The target was a DUF3168 domain-containing protein: MADLQSALFSRLTTALSGSIGTRAYWSKVPQGAAMPYLRMQTVSDPRPEHLGGYDESRITRVQVDVFSRSYAEARAISESIISAVAQPATVAGVKFGRTKAEGPRDLGEDVEGVGYVHRLSLDLLAEHSLA

The starting antibody Fv, numbered sequentially along each chain, was: VH: DVQLQESGPSLVKPSQTLSLTCSVTGDSITSGVWSWIRKFPGNRLEYMGFVGLSGYTYYNPSLKSRISITRDTSKNQYYLDLNSVTTEDTATYYCANDPRGYWGQGTLVTVSA VL: DIVLTQSPATLSVTPGNSVSLSCRASQSISDHLHWYQQKSHESPRLLIKYANELESGIPSRFSGSGSGTDFTLSINSVETEDFGMYFCQQDFGPNETFGGGTKLEIK

Predicted starting complex, target first:
């Protein structure tokens, strides 16, 4: 069944497989996950006022955090995310419009048992509909 | 394992563009961060910049108006262009894959009339 | 720019003795300090990453310590192959910088 979460996972891991493999996680990250990885969270998902007809798309705001011990790696990955979502595409039964990106913001911190971890945070405004 | 090798001219005249190639084997340059670093006479090292995934580049602010780092993913190569060189750009130039500590052998470029 | 100041500039030591090399950052870089060795006509060789993590293949006589602004590379029982230049390098921010180096030479 097509949905935004599965389609965005597929889109990002396909674009970034050489750096993150399949390490893109919705909401909760496994303990001890290898870096670099992504964490994705739905921030807002407003429903359109009318259903059916021509205007069935909606815009979901998704926060995507890039985690890495290397600033350069985290920055390169964040810019790749922005590039990967910029143009419309159909992925896994979901039709994406042009996705706006806000950020990145540097929200890194020291993590007990690991050391300093860079977290570059993006908000993606993903316009999408069923294909 | 990853191997990097620099190539290009060893002598460049002042005001010209210094152009170098880094050839990479053992990994794809579409993954990771690929850098240029130079070592001046007197052992001072300077980070010049990188090209990363999707072609994103970062340049040392001291070089920003003169430097360009590009890549050709079909050849698995990335490049340094440094414009308007002077004798102060005489250095050994290294390509490197920063997070993993792999460096090329280095190539000495002399800027001289 | 984050300035890395290495001291001493030159360190003379008799093989078999132990030494410590200092690197001080102009602002906190947490543990994002790396140590390299460079011998004449060779590329830099990574010894220690993230202040205290020994790189694979590097002898255990090398160790690193410190966090924040003050960092130390220690060589326990220096061997003849250890003479050369040692650099610290930080990658905490986008503009990576190197220290000026310490020359380790035979006394």
């Amino acid at each position: 069944m097509a949905d935004l979460q599965s389609a965005l996972f597929s889109r990002l891991t396909t674009a970034l497989s050489g750096s993150i493999g399949t390490r893109a996680y919705w909401s909760k990250v496994p303990q001890g996950a290898a870096m670099p990885y992504l964490r994705m969270q739905t921030v807002s998902d407003p429903r359109p006022e009318h259903l059916g007809g021509y205007d069935e798309s909606r815009i979901t705001r998704v926060q995507v955090d890039v985690f890495s011990r290397s600033y350069a790696e985290a920055r390169a990955i964040s810019e790749s995310i922005i590039s990967a979502v910029a143009q419309p595409a159909t992925v896994a039964g979901v039709k994406f419009g042009r996705t706006k990106a806000e950020g990145p913001r540097d929200l890194g911190e020291d993590v007990e048992g690991v050391g300093y971890v860079h977290r570059l945070s993006l908000d993606l405004l993903a316009e999408h509909s069923l294909a | 394992d990853v191997q990097l090798q620099e190539s290009g001219p060893s002598l460049v005249k002042p005001s010209q563009t210094l152009s170098l190639t880094c050839s990479v084997t053992g990994d794809s340059i579409t993954s990771g961060v690929w850098s240029w670093i130079r070592k001046f006479p007197g052992n001072r090292l300077e980070y010049m910049g990188f090209v990363g995934l999707s072609g994103y580049t970062y340049y040392n602010p001291s070089l920003k108006s003169r430097i360009s780092i590009t890549r050709d993913t079909s050849k698995n190569q990335y490049y340094l262009d440094l414009n308007s060189v002077t004798t102060e750009d005489t250095a050994t130039y290294y390509c490197a894959n920063d997070p993993r500590g792999y460096w090329g052998q280095g190539t000495l470029v002399t800027v001289s009339a | 720019d984050i300035v890395l100041t290495q001291s001493p500039a030159t360190l003379s030591v008799t093989p078999g003795n132990s030494v410590s090399l200092s690197c001080r950052a102009s602002q906190s870089i947490s543990d994002h300090l790396h140590w390299y060795q460079q011998k004449s006509h060779e590329s830099p060789r990574l010894l220690i990453k993230y202040a205290n993590e020994l790189e694979s293949g590097i002898p255990s006589r090398f160790s690193g310590s410190g966090s924040g602004t003050d960092f130390t590379l220690s060589i326990n029982s220096v061997e003849t192959e250890d003479f050369g230049m040692y650099f610290c390098q930080q990658d905490f921010g986008p503009n990576e910088t190197f220290g000026g180096g310490t020359k380790l030479e035979i006394k």

Every structure here, and every verdict on whether binding rose, fell or held, was computed rather than measured.

The first design combined VH S31G, Y56L and P99T. VH S31 rested against target G18, VH Y56 in CDR-H2 lay across the target's helical R75, A76 and E79, and VH P99 grazed target S70. In silico, this looked like a major downgrade. No reliable binding pose emerged. Losing the broad tyrosine ring may have mattered, but the swaps could not be separated.

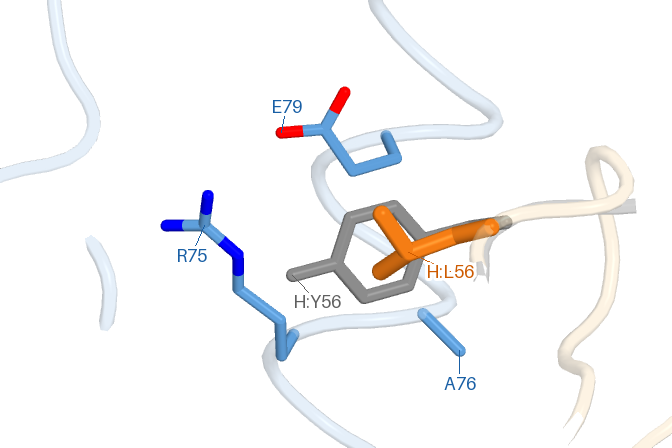
VH Y56L near target R75, A76 and E79, with the old side chain gray, the new one orange and target residues blue. Only one of the repeated predictions is pictured each time, with dashes for its possible hydrogen bonds; the text follows the consensus of the predictions, so the two can differ.

Next came VL Y50S, at a CDR-L2 tyrosine that leaned on R69 in a target loop. Predicted binding was far worse than the parent's. The model could not place the antibody convincingly, suggesting that serine was too small to support the arginine as the ring had.

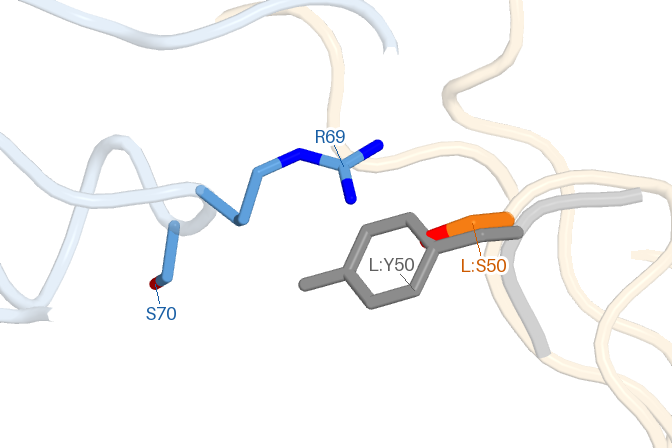
VL Y50S, laid onto the parent's pose, beside target R69 and S70.

VH S54R replaced a CDR-H2 serine that hydrogen-bonded to target S80. On this prediction, binding would be weaker. The arginine touched target S80 and A84 without that bond, and neighbouring VH L53 lost contact with target A76. A long side chain probably sat poorly so close to the helix.

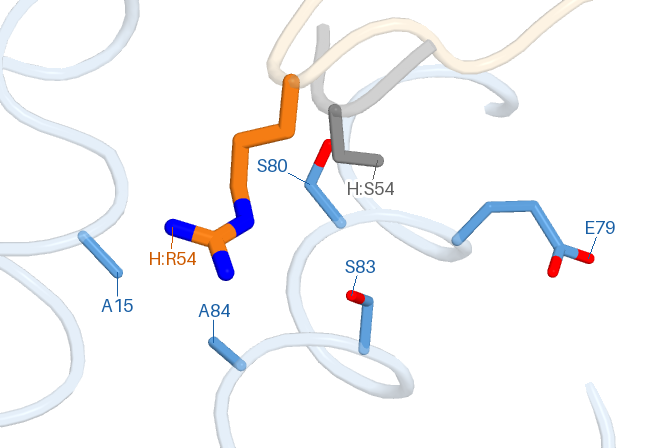
VH S54R with target A15, E79, S80, S83 and A84.

VL Y50W returned to the tyrosine against target R69. The computed outcome was a loss of binding. Tryptophan still lay against the arginine, so the contacts did not explain the drop, though its bulk or lack of a hydroxyl might.

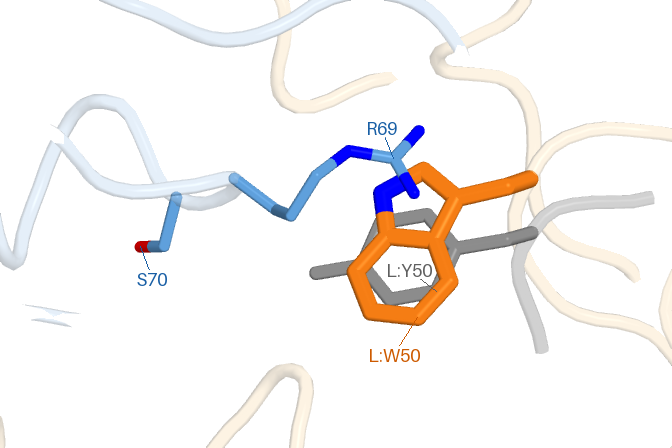
VL Y50W beside target R69 and S70.

The next design joined VH Y56I, VL Y50Q and VL D91G. The tyrosines met the target's R75 helix and R69 respectively, while VL D91 brushed target Y71. It was predicted to be a much poorer binder than the parent. No dependable complex was found, plausibly because both aromatic surfaces had gone.

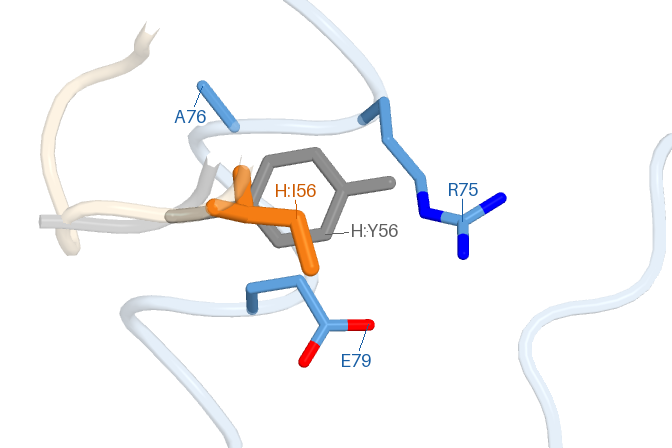
VH Y56I with target R75, A76 and E79.

VL H32N and F92L followed. VL H32, in CDR-L1, hydrogen-bonded to target R69's backbone and touched R69 and Y116. VL F92, in CDR-L3, lay against target Y116, its backbone bonding to H118. Modelled with the target, the variant seemed a stronger binder, and it became the parent. The leucine kept contact with Y116, while the asparagine only skimmed R69, Y116 and H118. VL D31 gained contact with target G115, and VH S54 lost its bond to target S80. Smaller residues may have let CDR-L1 settle against the target's strands, though neither swap could be credited alone.

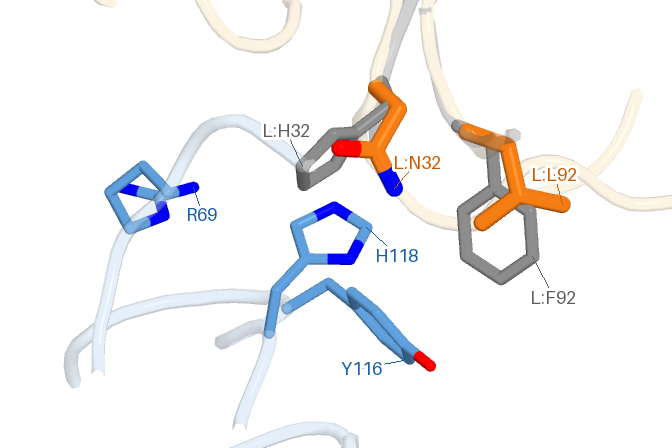
VL H32N and F92L with target R69, Y116 and H118.

Then came VH S31A, beside target G18, and VL L92P, at the leucine against target Y116. Computationally, this looked like a steep step down. The alanine still met G18, and VL Y50 gained a bond to target R69's backbone, but the proline left Y116 and just grazed H118. That lost packing, or proline's constraint on the loop, was the likelier cause.

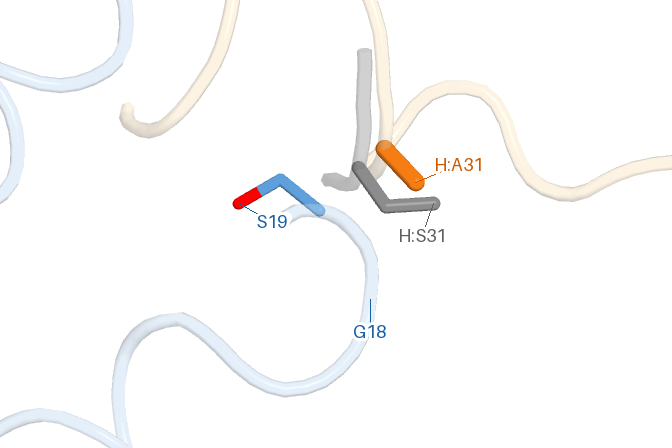
VH S31A with target G18 and S19.

VL S30R changed a CDR-L1 serine that hydrogen-bonded to target D110 and touched Y116. Binding was predicted to improve, and this design became the parent. The arginine kept the Y116 contact and formed a salt bridge with D110. Pairing that carboxylate with a positive charge probably explained the gain.

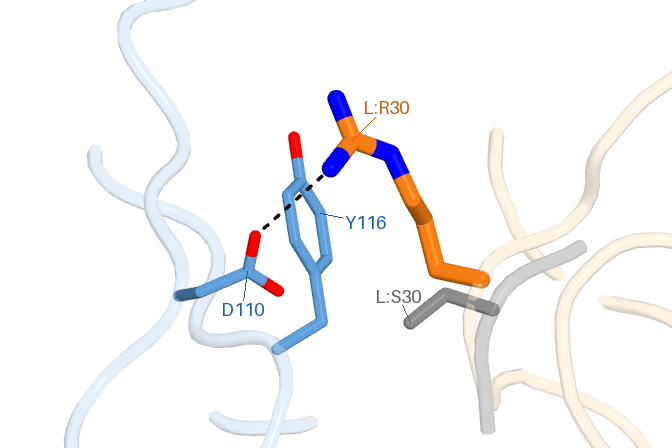
VL S30R with target D110 and Y116.

The following design carried VH S54R, VL G93R and VL P94R. In this parent, VH S54 again bonded to target S80, while in CDR-L3, VL G93 brushed target Y71 and VL P94 rested on it. By the calculation, binding would be far weaker. No credible pose remained. The VH swap had already hurt alone, and the CDR-L3 arginines may have added crowding.

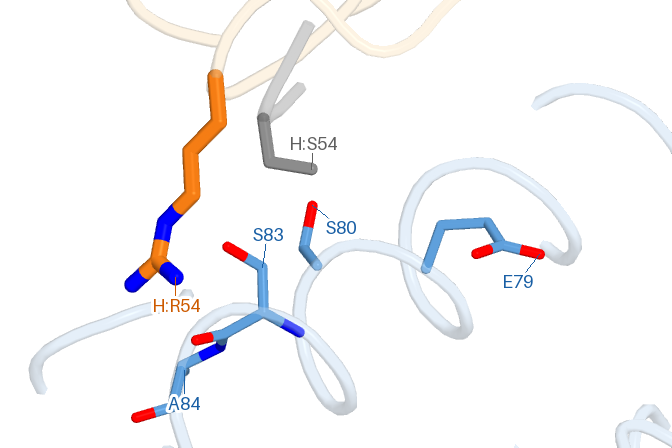
VH S54R, laid onto the parent's pose, with target E79, S80, S83 and A84.

VH G32K put lysine at a CDR-H1 position with no consistent target contact. The predicted outcome was no real change in binding, so the parent stayed. The lysine hydrogen-bonded to target G18's backbone, but the cost of ordering and desolvating it may have cancelled the benefit.

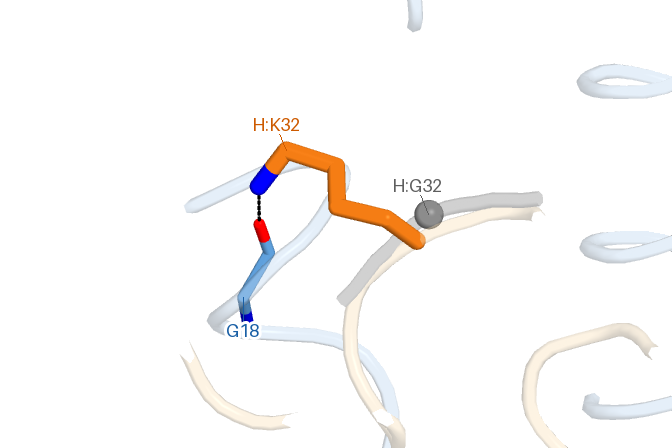
VH G32K beside target G18.

VL R30M, Y50H and L92E came together. VL R30 paired with target D110, VL Y50 held target R69 by packing and a backbone bond, and VL L92 touched target Y116. The variant was modelled as a worse binder than the parent. Methionine kept Y116 but lost the salt bridge, histidine still touched and bonded to R69, and glutamate left Y116. VL N32 also lost the bond it had by now made to target H118, while VH L53's backbone gained one to target S80. The losses along the strands probably dominated.

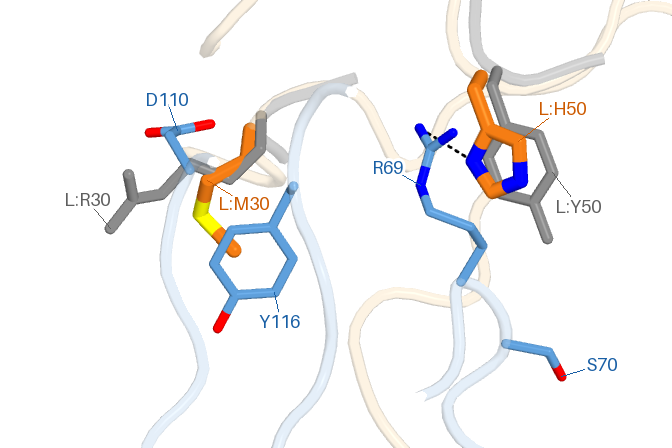
VL Y50H and R30M with target R69, S70, D110 and Y116.

Next were VH Y56N and VL D91L. The tyrosine bonded to target R75 and lay against R75 and E79, while the aspartate skimmed target Y71 and H118. In the model, this looked like a severe downgrade. Asparagine reached only E79, and leucine made the same faint contacts as aspartate. VL L92 lost target Y116, although VH P99 gained target S70. Letting go of R75 and Y116 was a plausible cause.

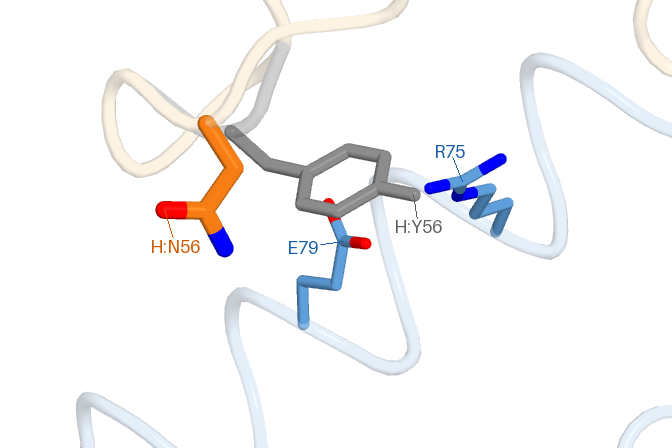
VH Y56N with target R75 and E79.

VL D31A and Y50N altered two partners of target R69. The aspartate formed a salt bridge with it and also bonded to target Y116's backbone, while the tyrosine lay alongside the arginine. Computed binding was much worse than the parent's. The complex could not be positioned with any certainty, presumably because R69 had lost both a countercharge and an aromatic support.

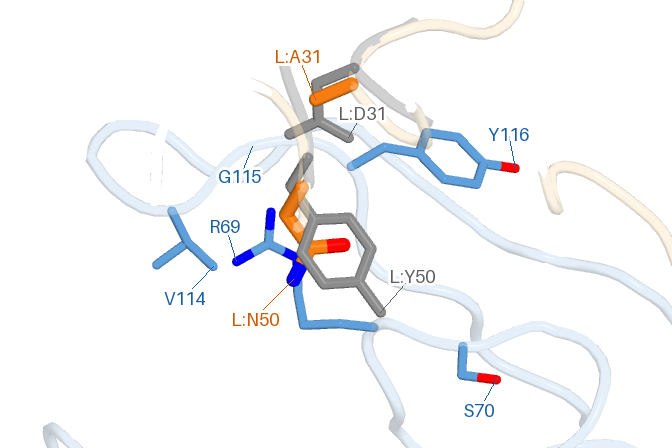
VL D31A and Y50N with target R69, S70, V114, G115 and Y116.

VH I29V, G32K and P99T changed CDR-H1 and CDR-H3 residues that had no lasting contact with the target. On this prediction, binding would be stronger, and all three swaps were carried forward. The lysine again bonded to target G18's backbone, while valine and threonine made no regular contact. Since lysine alone had been neutral, the contacts did not account for the gain. A change in loop shape was one possibility.

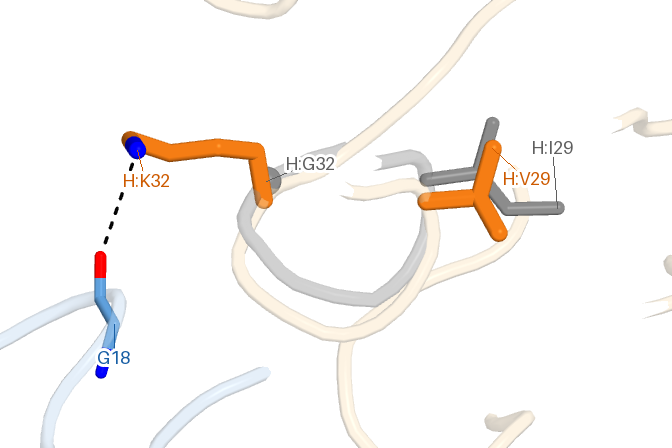
VH G32K and I29V near target G18.

Another design combined VH S31D, V33T and G52I. VH S31 met target G18, VH V33 sat against target A72, and VH G52 grazed target A76. The computed result was a large loss of binding. No trustworthy pose was obtained. Added charge, polarity beside A72, or bulk in place of glycine could each have disturbed the fit.

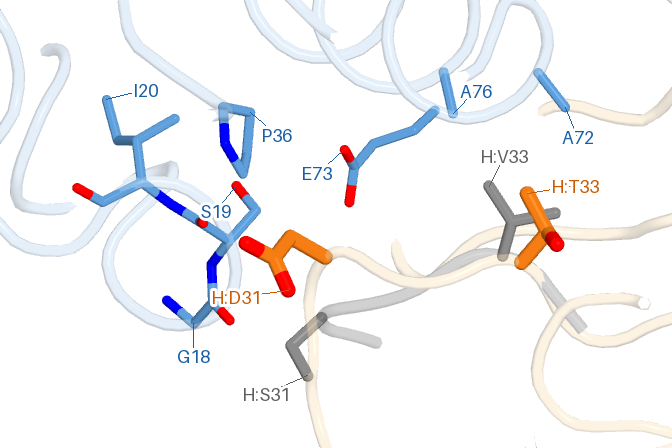
VH S31D and V33T, laid onto the parent's pose, with target G18, S19, I20, P36, A72, E73 and A76.

VH L53G and Y56S changed the CDR-H2 leucine against target A76, I77 and S80, and the tyrosine against target R75 and E79. This was predicted to be a far poorer binder than the parent. Glycine only brushed A76 and S80, serine kept just E79, and VH K32 lost its bond to target G18. The small replacements probably left too much of the helix uncovered.

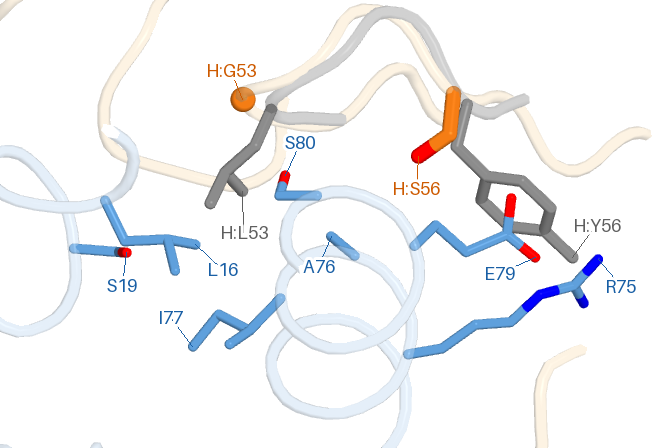
VH L53G and Y56S with target L16, S19, R75, A76, I77, E79 and S80.

The best design overall carried VH I29V, G32K and P99T with VL S30R, H32N and F92L: VH: DVQLQESGPSLVKPSQTLSLTCSVTGDSVTSKVWSWIRKFPGNRLEYMGFVGLSGYTYYNPSLKSRISITRDTSKNQYYLDLNSVTTEDTATYYCANDTRGYWGQGTLVTVSA VL: DIVLTQSPATLSVTPGNSVSLSCRASQSIRDNLHWYQQKSHESPRLLIKYANELESGIPSRFSGSGSGTDFTLSINSVETEDFGMYFCQQDLGPNETFGGGTKLEIK

It was predicted to bind far better than the starting antibody, with a confidently modelled interface.

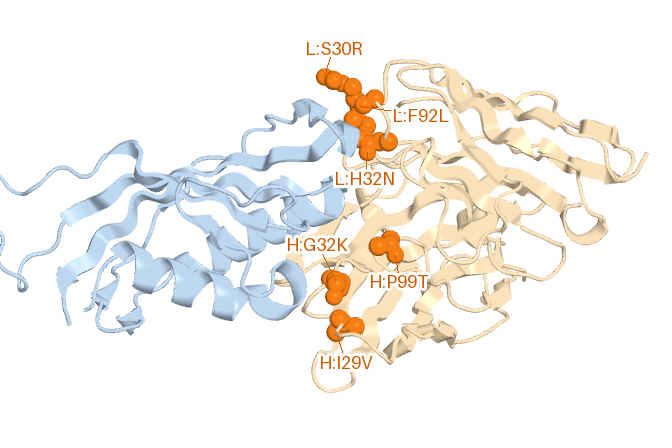
The final complex, with the target pale blue, the binder pale orange and side chains that differ from the start as orange spheres.

So what did this target want? Along its strands and R69 loop, the predictions favored complementary charges: arginine at VL 30 for target D110, and aspartate at VL 31 for target R69, joined in the final model by VL E53. They favored tyrosine at VL 50, over both serine and tryptophan. Asparagine at VL 32, bonding to target H118, and leucine at VL 92 were favored as a pair, although the leucine's contact with target Y116 did not persist in the final model.

On the helices, the favored designs kept hydrophobic VH V33, F50 and L53 against target A72, A76 and I77, a small serine at VH 54, and tyrosine at VH 56 across target R75 and E79. VL P94 rested on target Y71, and VH S31 and K32 met target G18.

The predictions argued against arginine at VH 54 and against replacing the VL 50 tyrosine. With less certainty, because these swaps came only in combination, they also disfavored shrinking VH 53 or 56, removing the charges at VL 30 and 31, and putting proline or glutamate at VL 92.